Interviewer: The target is a putative quinol monooxygenase from Acholeplasma.

Target sequence: MNKFSLFGKFTVQEGKRDSMVEILLEAASSMKNLLECEIYLVNTSKDEPNTVYVYEVWSNENAHQESLTLE

Starting nanobody, numbered sequentially along the chain: QVQLQESGGGLVQAGGSLRLSCATSTHTISSYTMAWFRQAPGKEREFVAVLRINILSMDYANSVKNRFTISRDNAKNTVYLQMNSLKPEDTAVYYCAAVRQLPILNTPSEFVNWGQGTQVTVSS

Computed backbone of the complex, before any changes:
């Protein structure tokens, strides 16, 4: 049972974090339709006003790789 | 498929500057994540810079921060990499890459469309 997880950070332009979060939440909503996407979290911290963190867990790496070709 | 074409590479002295361009005639790039990668001889392709969703988010490899700038001209459907204060270790083939998603690791496997590359050689 080896899941494929990703944790990353987006540096956003000053004043644009809310816009980036909206886009990321829309992406998260789309990923809900994929059984293999088990977790998709968008996090911010008041101490880092120009940063958005994303945490993803996929059932396997191939599922994540295939998701990159959607849209 | 997005067809990407890099240009602007060449030979330059250390301390000099170059601007790389990546253009496409097949798609509007504003809906894509665009990135630059580079590959030196005997090394794997490495991340240089990424521009997400117009200019909302940009990230750089630590080795190029404050020297390289990724930018976009939507009217020309072109992404640029401005490279200043060039060093011999910046010598590589530079590749433009694109994907519709939002890569968070900035690895080559996260990108779907690739250009053919343009050589940058920095002499001392």
């Amino acid at each position: 049972m080896n899941k494929f997880s990703l944790f990353g950070k987006f540096t956003v332009q000053e004043g644009k974090r809310d816009s980036m979060v909206e886009i990321l939440l829309e992406a998260a909503s789309s990923m809900k339709n994929l059984l293999e996407c088990e977790i998709y979290l968008v996090n911010t911290s008041k101490d880092e006003p120009n940063t958005v963190y994303v945490y993803e867990v996929w059932s396997n790496e191939n599922a994540h790789q295939e998701s990159l070709t959607l849209e | 498929q997005v067809q990407l074409q890099e240009s602007g590479g060449g030979l330059v002295q250390a301390g000099g500057s170059l601007r790389l361009s990546c253009a496409t005639s097949t798609h509007t790039i504003s809906s894509y994540t665009m990135a630059w990668f580079r590959q030196a001889p005997g090394k794997e392709r490495e991340f240089v810079a990424v521009l997400r969703i117009n200019i909302l988010s940009m990230d750089y490899a630590n080795s190029v921060k404050n020297r390289f700038t990724i930018s976009r001209d939507n009217a020309k459907n072109t992404v640029y990499l401005q490279m200043n204060s060039l060093k011999p270790e910046d010598t590589a083939v530079y590749y433009c890459a694109a994907v519709r998603q939002l890569p968070i690791l900035n690895t080559p496997s996260e990108f779907v469309n690739w250009g053919q590359g343009t050589q940058v050689t920095v002499s001392s």

All structures and binding effects here are computed predictions, not laboratory measurements.

Tell me plainly whether p.Ile55Tyr/p.Val99Phe helps or harms binding.

Designer: Neither, really, by prediction, so the start remains the running best. In the binder's CDR2, Tyr55 only grazes the target, as isoleucine does, and in CDR3, Phe99 rests against target Leu68 like valine. Contacts gained with the target's Lys16, Met20 and Ile23 may offset those lost at Thr11 and Gln13.

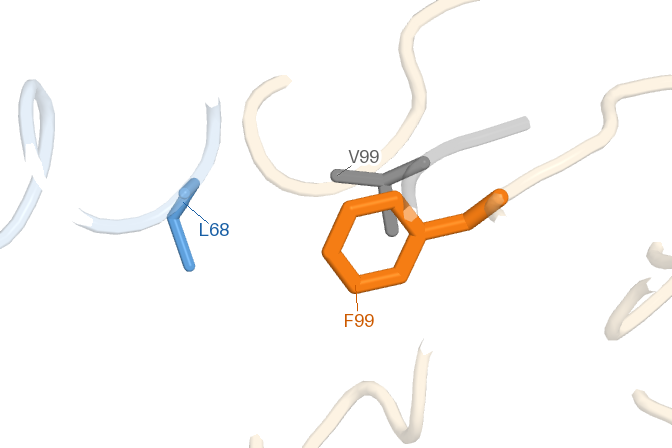
Binder p.Val99Phe beside target Leu68, with the old side chain gray, the new one orange and the target blue. Each close-up shows one of several predicted models, with close polar atoms joined by dashes; the text counts only contacts that most of the models share.

Interviewer: After p.Met58Gln/p.Val112Gln, how well does this nanobody bind?

Designer: Probably less well, the predictions say, and its placement becomes uncertain. Binder Met58 originally pairs backbones with target Thr11 and lies against Gln13, while binder Val112, in CDR3, meets target Leu68. Polar glutamine may spoil either nonpolar contact.

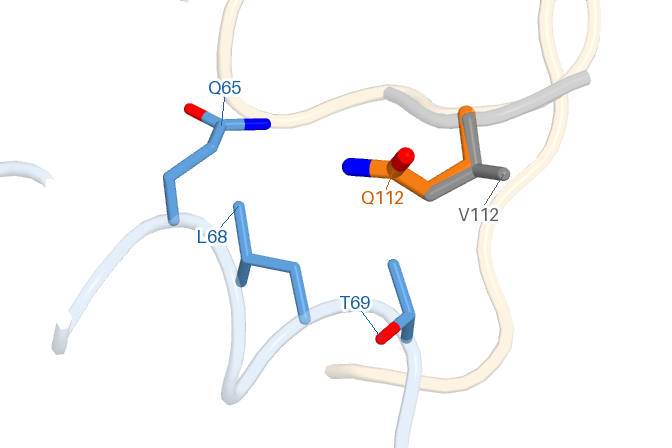
Binder p.Val112Gln with target Gln65, Leu68 and Thr69.

Interviewer: Say whether p.Asp59Gly/p.Leu105Lys raises binding.

Designer: It doesn't; predicted binding falls, with no reliable complex to inspect. Glycine lacks the side chain of binder Asp59, a hydrogen-bond partner of target Thr11. Lysine brings charge where binder Leu105 touches the target's hydrophobic Leu6. Either could be costly.

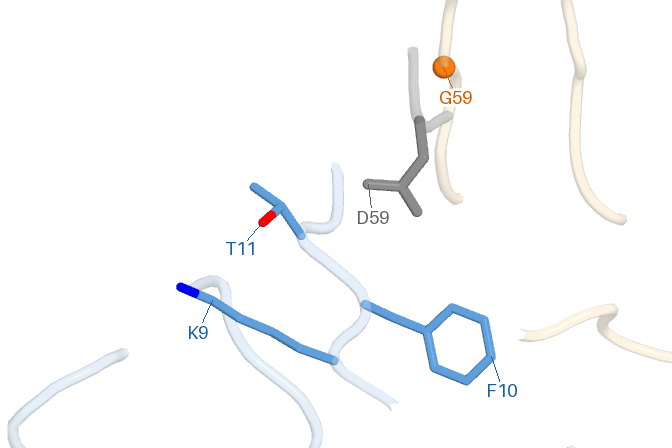
Binder p.Asp59Gly with target Lys9, Phe10 and Thr11.

Interviewer: Does p.Ile104Leu/p.Ser109Asn compromise recognition of the target?

Designer: No, predicted recognition is about the same, and neither substitution is kept. In CDR3, Leu104 covers much the same target strand surface as isoleucine, missing only Glu56, and binder Asn109 retains the backbone hydrogen bond to target Gln65. Binder Val99 and Val112 slip off target Leu68.

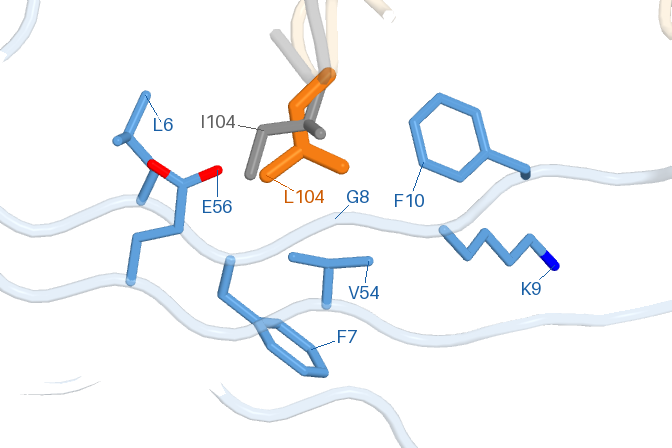
Binder p.Ile104Leu with target Leu6 through Phe10, Val54 and Glu56.

Interviewer: Does p.Pro103Leu/p.Glu110Trp help or harm?

Designer: It harms predicted binding and leaves the arrangement unresolved. Binder Pro103 only brushes target Phe10, and binder Glu110 skims target His64 and Leu68, so contacts explain little. Altered CDR3 shape or added bulk might be responsible.

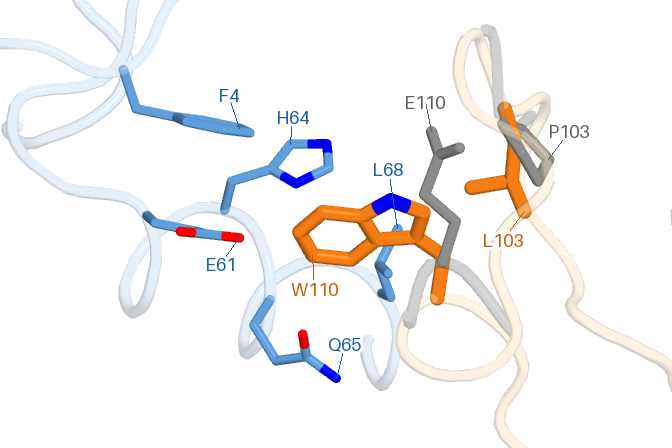
Binder p.Pro103Leu/p.Glu110Trp with target Phe4, Glu61, His64, Gln65 and Leu68.

Interviewer: How well does the mutant with p.Val99Ile/p.Gln101Ile bind?

Designer: Less well than the start, by prediction, and without a dependable placement. Both original CDR3 residues contact target Leu68, and binder Gln101 also hydrogen-bonds to the target backbone at Ser67 and Leu70. An isoleucine side chain cannot do that, which may explain the decline.

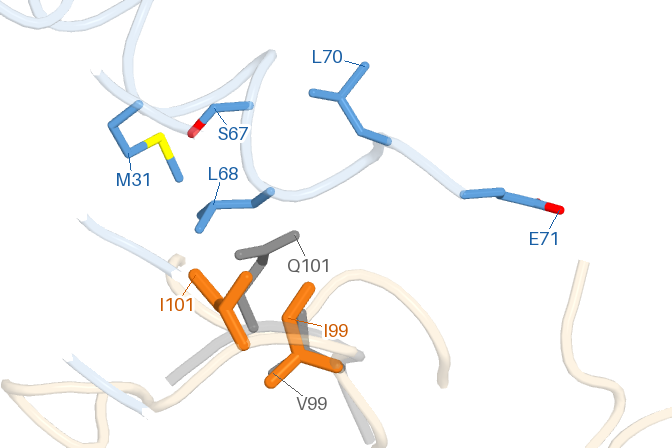
Binder p.Val99Ile/p.Gln101Ile with target Ser67, Leu68 and Leu70.

Interviewer: Say whether p.Ser57Trp/p.Ile104Leu strengthens binding.

Designer: It doesn't; modelled binding weakens, and the geometry is uncertain. The small Ser57 in CDR2 hydrogen-bonds to the target's Thr11 backbone and nestles against Val12. Since binder Leu104 is tolerated in an earlier pairing, suspicion falls on the bulky tryptophan.

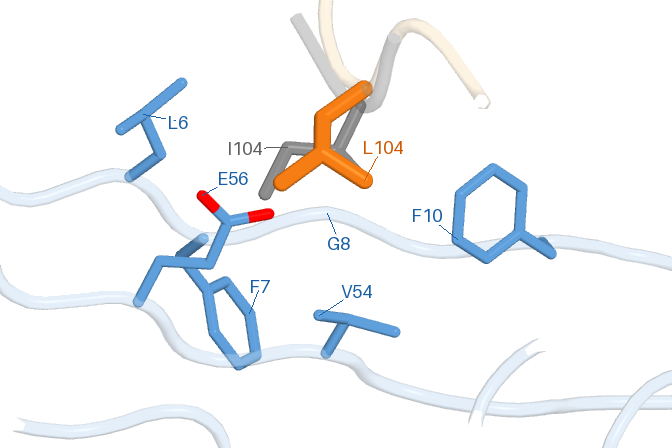
Binder p.Ile104Leu with target Leu6, Phe7, Gly8, Phe10, Val54 and Glu56.

Interviewer: Does p.Ser57Asp/p.Gln101Leu compromise recognition?

Designer: Yes, severely in the prediction, which offers no trustworthy complex. Unlike serine, binder Asp57 cannot ordinarily donate a side-chain hydrogen bond to the target's Thr11 backbone. Binder Leu101 likewise cannot replace glutamine's bonds to target Ser67 and Leu70. Both loops may lose an anchor.

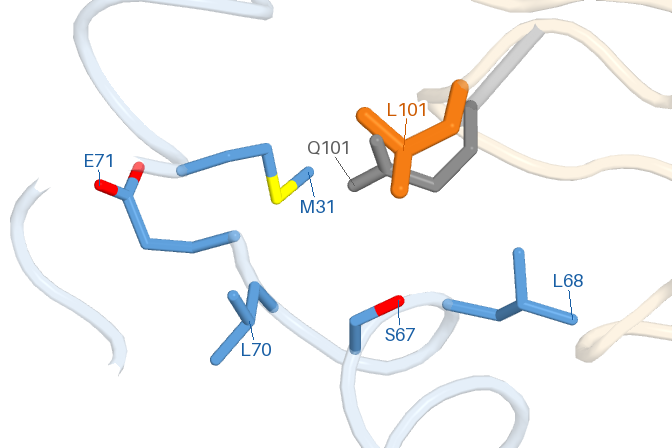
Binder p.Gln101Leu with target Met31, Ser67, Leu68 and Leu70.

Interviewer: Tell me plainly whether p.Ile55Gly/p.Gln101Arg helps or harms.

Designer: It helps predicted binding, and this mutant becomes the running best. Binder Arg101, another hydrogen-bond donor, preserves glutamine's links to target Ser67, Leu68 and Leu70, while binder Gly55 stays peripheral beside target Gln13. Binder Leu102 gains target Met20 and Ile23, and binder Val112 gains target Thr69, although some CDR2 contacts with target Thr11 and Gln13 disappear. The loops may settle more favorably, but neither substitution can take sole credit.

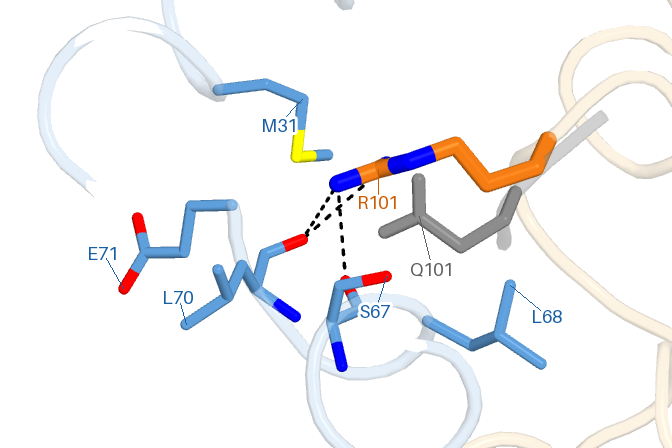
Binder p.Gln101Arg with target Met31, Ser67, Leu68 and Leu70.

Interviewer: After adding p.Arg52Ile/p.Leu105Arg to that, how well does it bind?

Designer: Probably less well, as modelled. Shortening Arg52 in CDR2 leaves only a glancing touch on target Phe10, and binder Arg105 sets a charged residue against target Leu6. Binder Arg100 gains a salt bridge with target Glu71, but binder Arg101 loses its bond to target Leu70.

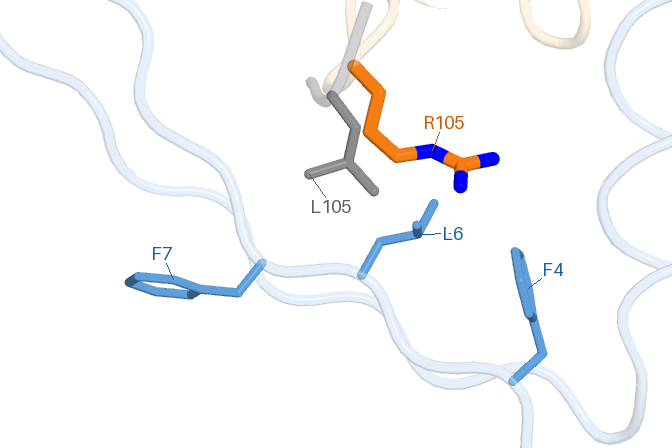
Binder p.Leu105Arg with target Phe4, Leu6 and Phe7.

Interviewer: Does p.Pro103Ala/p.Ile104Val raise binding?

Designer: It doesn't; computed binding is essentially flat, so the running best stands. Binder Ala103 skims target Phe10 as proline does. Binder Val104 trades isoleucine's contacts with target Gly8, Phe10, Val54 and Glu56 for Leu6 and Phe7, suggesting these strands accept several aliphatic shapes.

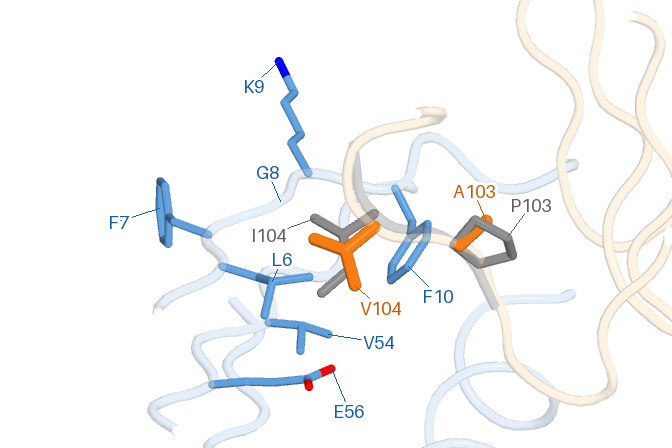
Binder p.Pro103Ala/p.Ile104Val with target Leu6 through Phe10, Val54 and Glu56.

Interviewer: Is recognition compromised by p.Ser57Leu/p.Leu102Phe?

Designer: Yes, predicted recognition drops sharply. Binder Leu57 exchanges serine's hydrogen bond to target Thr11 for packing against Val12 and Met20, and neighboring binder Leu56 loses its backbone bond to target Gln13. Binder Phe102 keeps most of leucine's contacts but misses target Ile23. Disturbed CDR2 pairing seems the likelier cause.

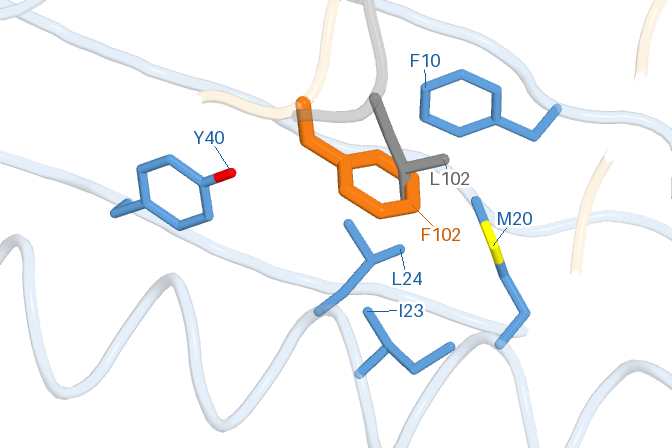
Binder p.Leu102Phe with target Phe10, Met20, Ile23 and Leu24.

Interviewer: Does p.Ser57His/p.Arg101Tyr help or harm binding?

Designer: It harms predicted binding greatly, and no convincing arrangement emerges. Both replaced residues hydrogen-bond to target backbone, serine at Thr11 and arginine at Ser67 and Leu70. The new rings can form hydrogen bonds too, but probably not with the same reach and direction.

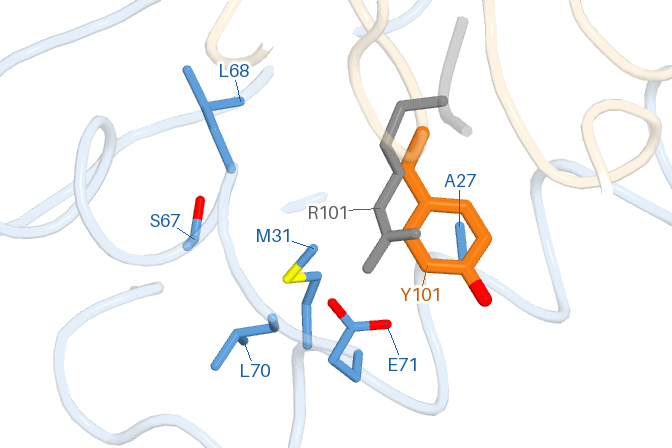
Binder p.Arg101Tyr with target Ala27, Met31, Ser67, Leu68 and Leu70.

Interviewer: After p.Leu102Val/p.Val112Pro, how well does the nanobody bind?

Designer: Probably better, according to the prediction, making this the running best. The smaller binder Val102 releases target Ile23 but still meets Phe10, Met20 and Leu24, and binder Pro112 keeps valine's contacts with target Leu68 and Thr69. Binder Arg101 gives up its bond to target Leu70 for a salt bridge with Glu56 and a further bond to Ser67, while binder Arg52 reaches target Met20. The benefit may come from these neighbors resettling.

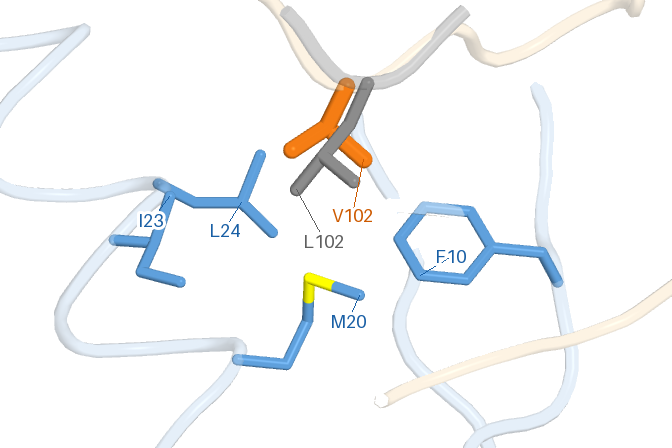
Binder p.Leu102Val with target Phe10, Met20, Ile23 and Leu24.

Interviewer: Say whether p.Ser57Ile/p.Ile104Phe raises binding from there.

Designer: It doesn't; predicted binding falls steeply, with the placement in doubt. Binder Ile57 has no hydroxyl to offer target Thr11. Binder Phe104 may also be too large where isoleucine fits against target Gly8, Val54 and Glu56, though this pairing cannot establish that.

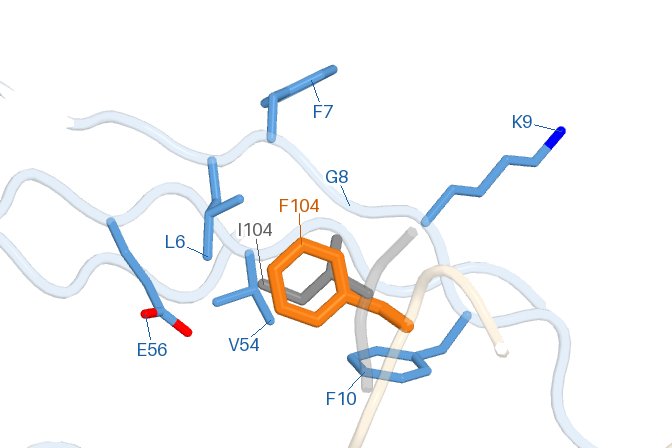
Binder p.Ile104Phe with target Leu6 through Phe10, Val54 and Glu56.

Interviewer: Does p.Leu56Tyr/p.Ser57Tyr compromise recognition?

Designer: Yes, heavily, as computed. Binder Tyr56 still touches target Lys16 and Ser19 but loses Met20 and the backbone bond to Gln13. Binder Tyr57 lies against target Phe10 and Met20 instead of bonding to Thr11. Aromatic packing apparently cannot make up for those hydrogen bonds.

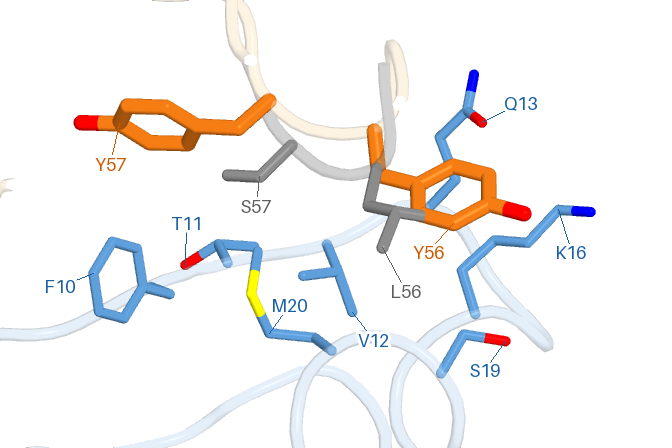
Binder p.Leu56Tyr/p.Ser57Tyr with target Phe10 through Gln13, Lys16, Ser19 and Met20.

Interviewer: Tell me plainly whether p.Leu56Ile/p.Arg100Lys helps or harms.

Designer: It harms predicted binding by a wide margin. Binder Ile56 keeps target Gln13 and Met20 but shifts along the helix from Lys16 and Ser19 to Ile23, and binder Arg52 loses target Met20. Binder Lys100 forms a salt bridge with target Glu71, which arginine hardly reaches. Leucine's shape may matter, but the contacts don't fully explain so large a loss.

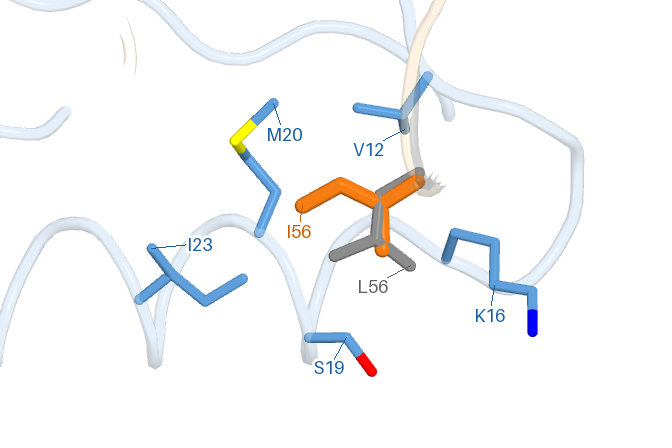
Binder p.Leu56Ile with target Val12, Lys16, Ser19, Met20 and Ile23.

Interviewer: With p.Arg52Met/p.Arg101Tyr, how well does it bind?

Designer: Far less well, by prediction, and the complex is poorly defined. Binder Arg52 spans target Phe10 and Met20, which methionine may not reproduce. Tyrosine cannot supply binder Arg101's salt bridge to target Glu56 and may also miss the bonds to Ser67.

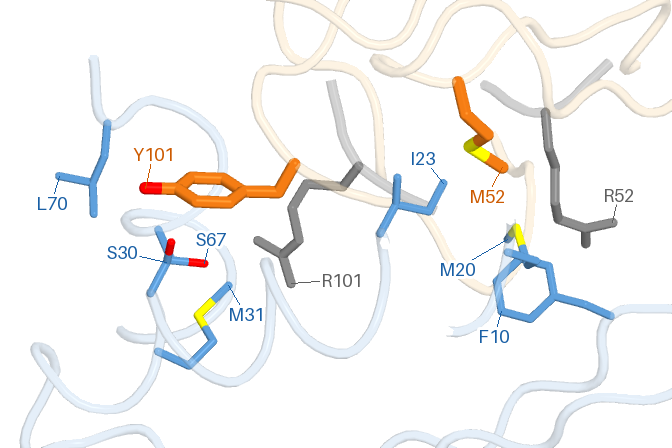
Binder p.Arg52Met/p.Arg101Tyr with target Phe10, Met20, Met31, Ser67 and Leu70.

Interviewer: Say whether p.Met58Ile/p.Pro112Asn raises binding.

Designer: It does in the prediction, and both substitutions are kept. Binder Asn112 leaves target Thr69 but stays against Leu68 and adds a hydrogen bond to its backbone, which proline cannot donate. Binder Ile58 has scant contact, like the methionine it replaces. Binder Ile104 gains target Leu6, while binder Arg101 loses its salt bridge. The new hydrogen bond plausibly contributes.

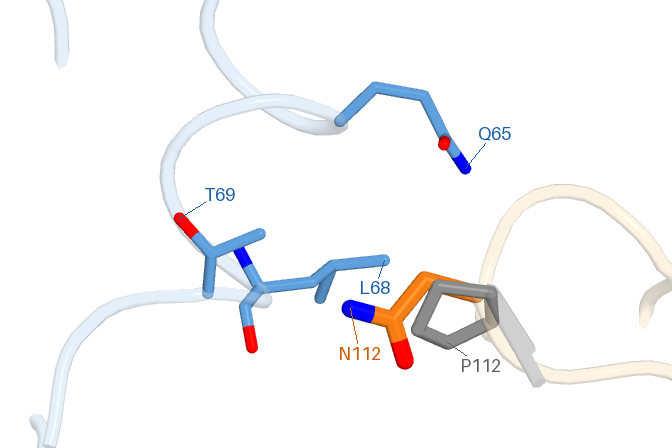
Binder p.Pro112Asn with target Gln65, Leu68 and Thr69.

Interviewer: Which design ranks best overall?

Designer: That last mutant, carrying p.Ile55Gly/p.Met58Ile/p.Gln101Arg/p.Leu102Val/p.Val112Asn. It is predicted to bind far better than the start, with a confidently modelled interface.

Its sequence: QVQLQESGGGLVQAGGSLRLSCATSTHTISSYTMAWFRQAPGKEREFVAVLRINGLSIDYANSVKNRFTISRDNAKNTVYLQMNSLKPEDTAVYYCAAVRRVPILNTPSEFNNWGQGTQVTVSS

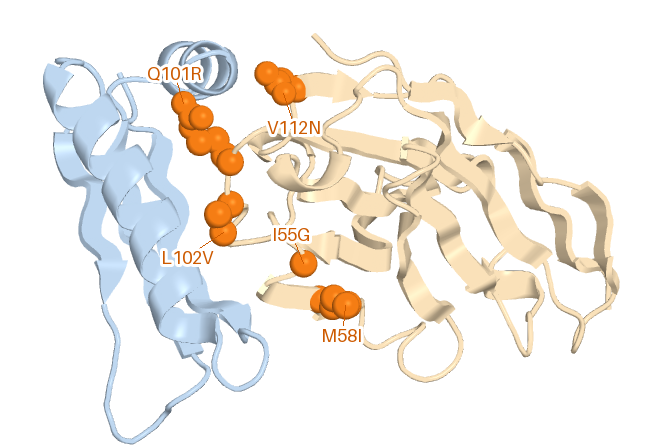
The whole final complex, with the target pale blue, the binder pale orange and side chains that differ from the start as orange spheres.

Interviewer: What does this target want from a binder?

Designer: The predictions favor hydrogen bonds to target backbone flanking a hydrophobic patch. In CDR2, they favor Leu56, bonding to target Gln13 and resting on the nearby helix, and a small Ser57, bonding to target Thr11. Binder Arg52 and Ile53 cover target Phe10, Met20 and Ile23.

In CDR3, they favor a long, flexible donor such as Arg101 for target Ser67 and Leu70, and Asn112 for target Leu68. Modest aliphatic side chains suit the patch: binder Val102 against target Phe10, Met20 and Leu24, and binder Ile104 and Leu105 against the strands.

They argue against enlarging binder Ser57, reshaping Leu56, replacing Arg52, putting aliphatic or aromatic residues at 101, or placing positive charge at 105. A salt bridge to target Glu71 does not rescue either mutant that gains it. Because the substitutions come in pairs, each preference is an inference, best supported at binder positions 57 and 101.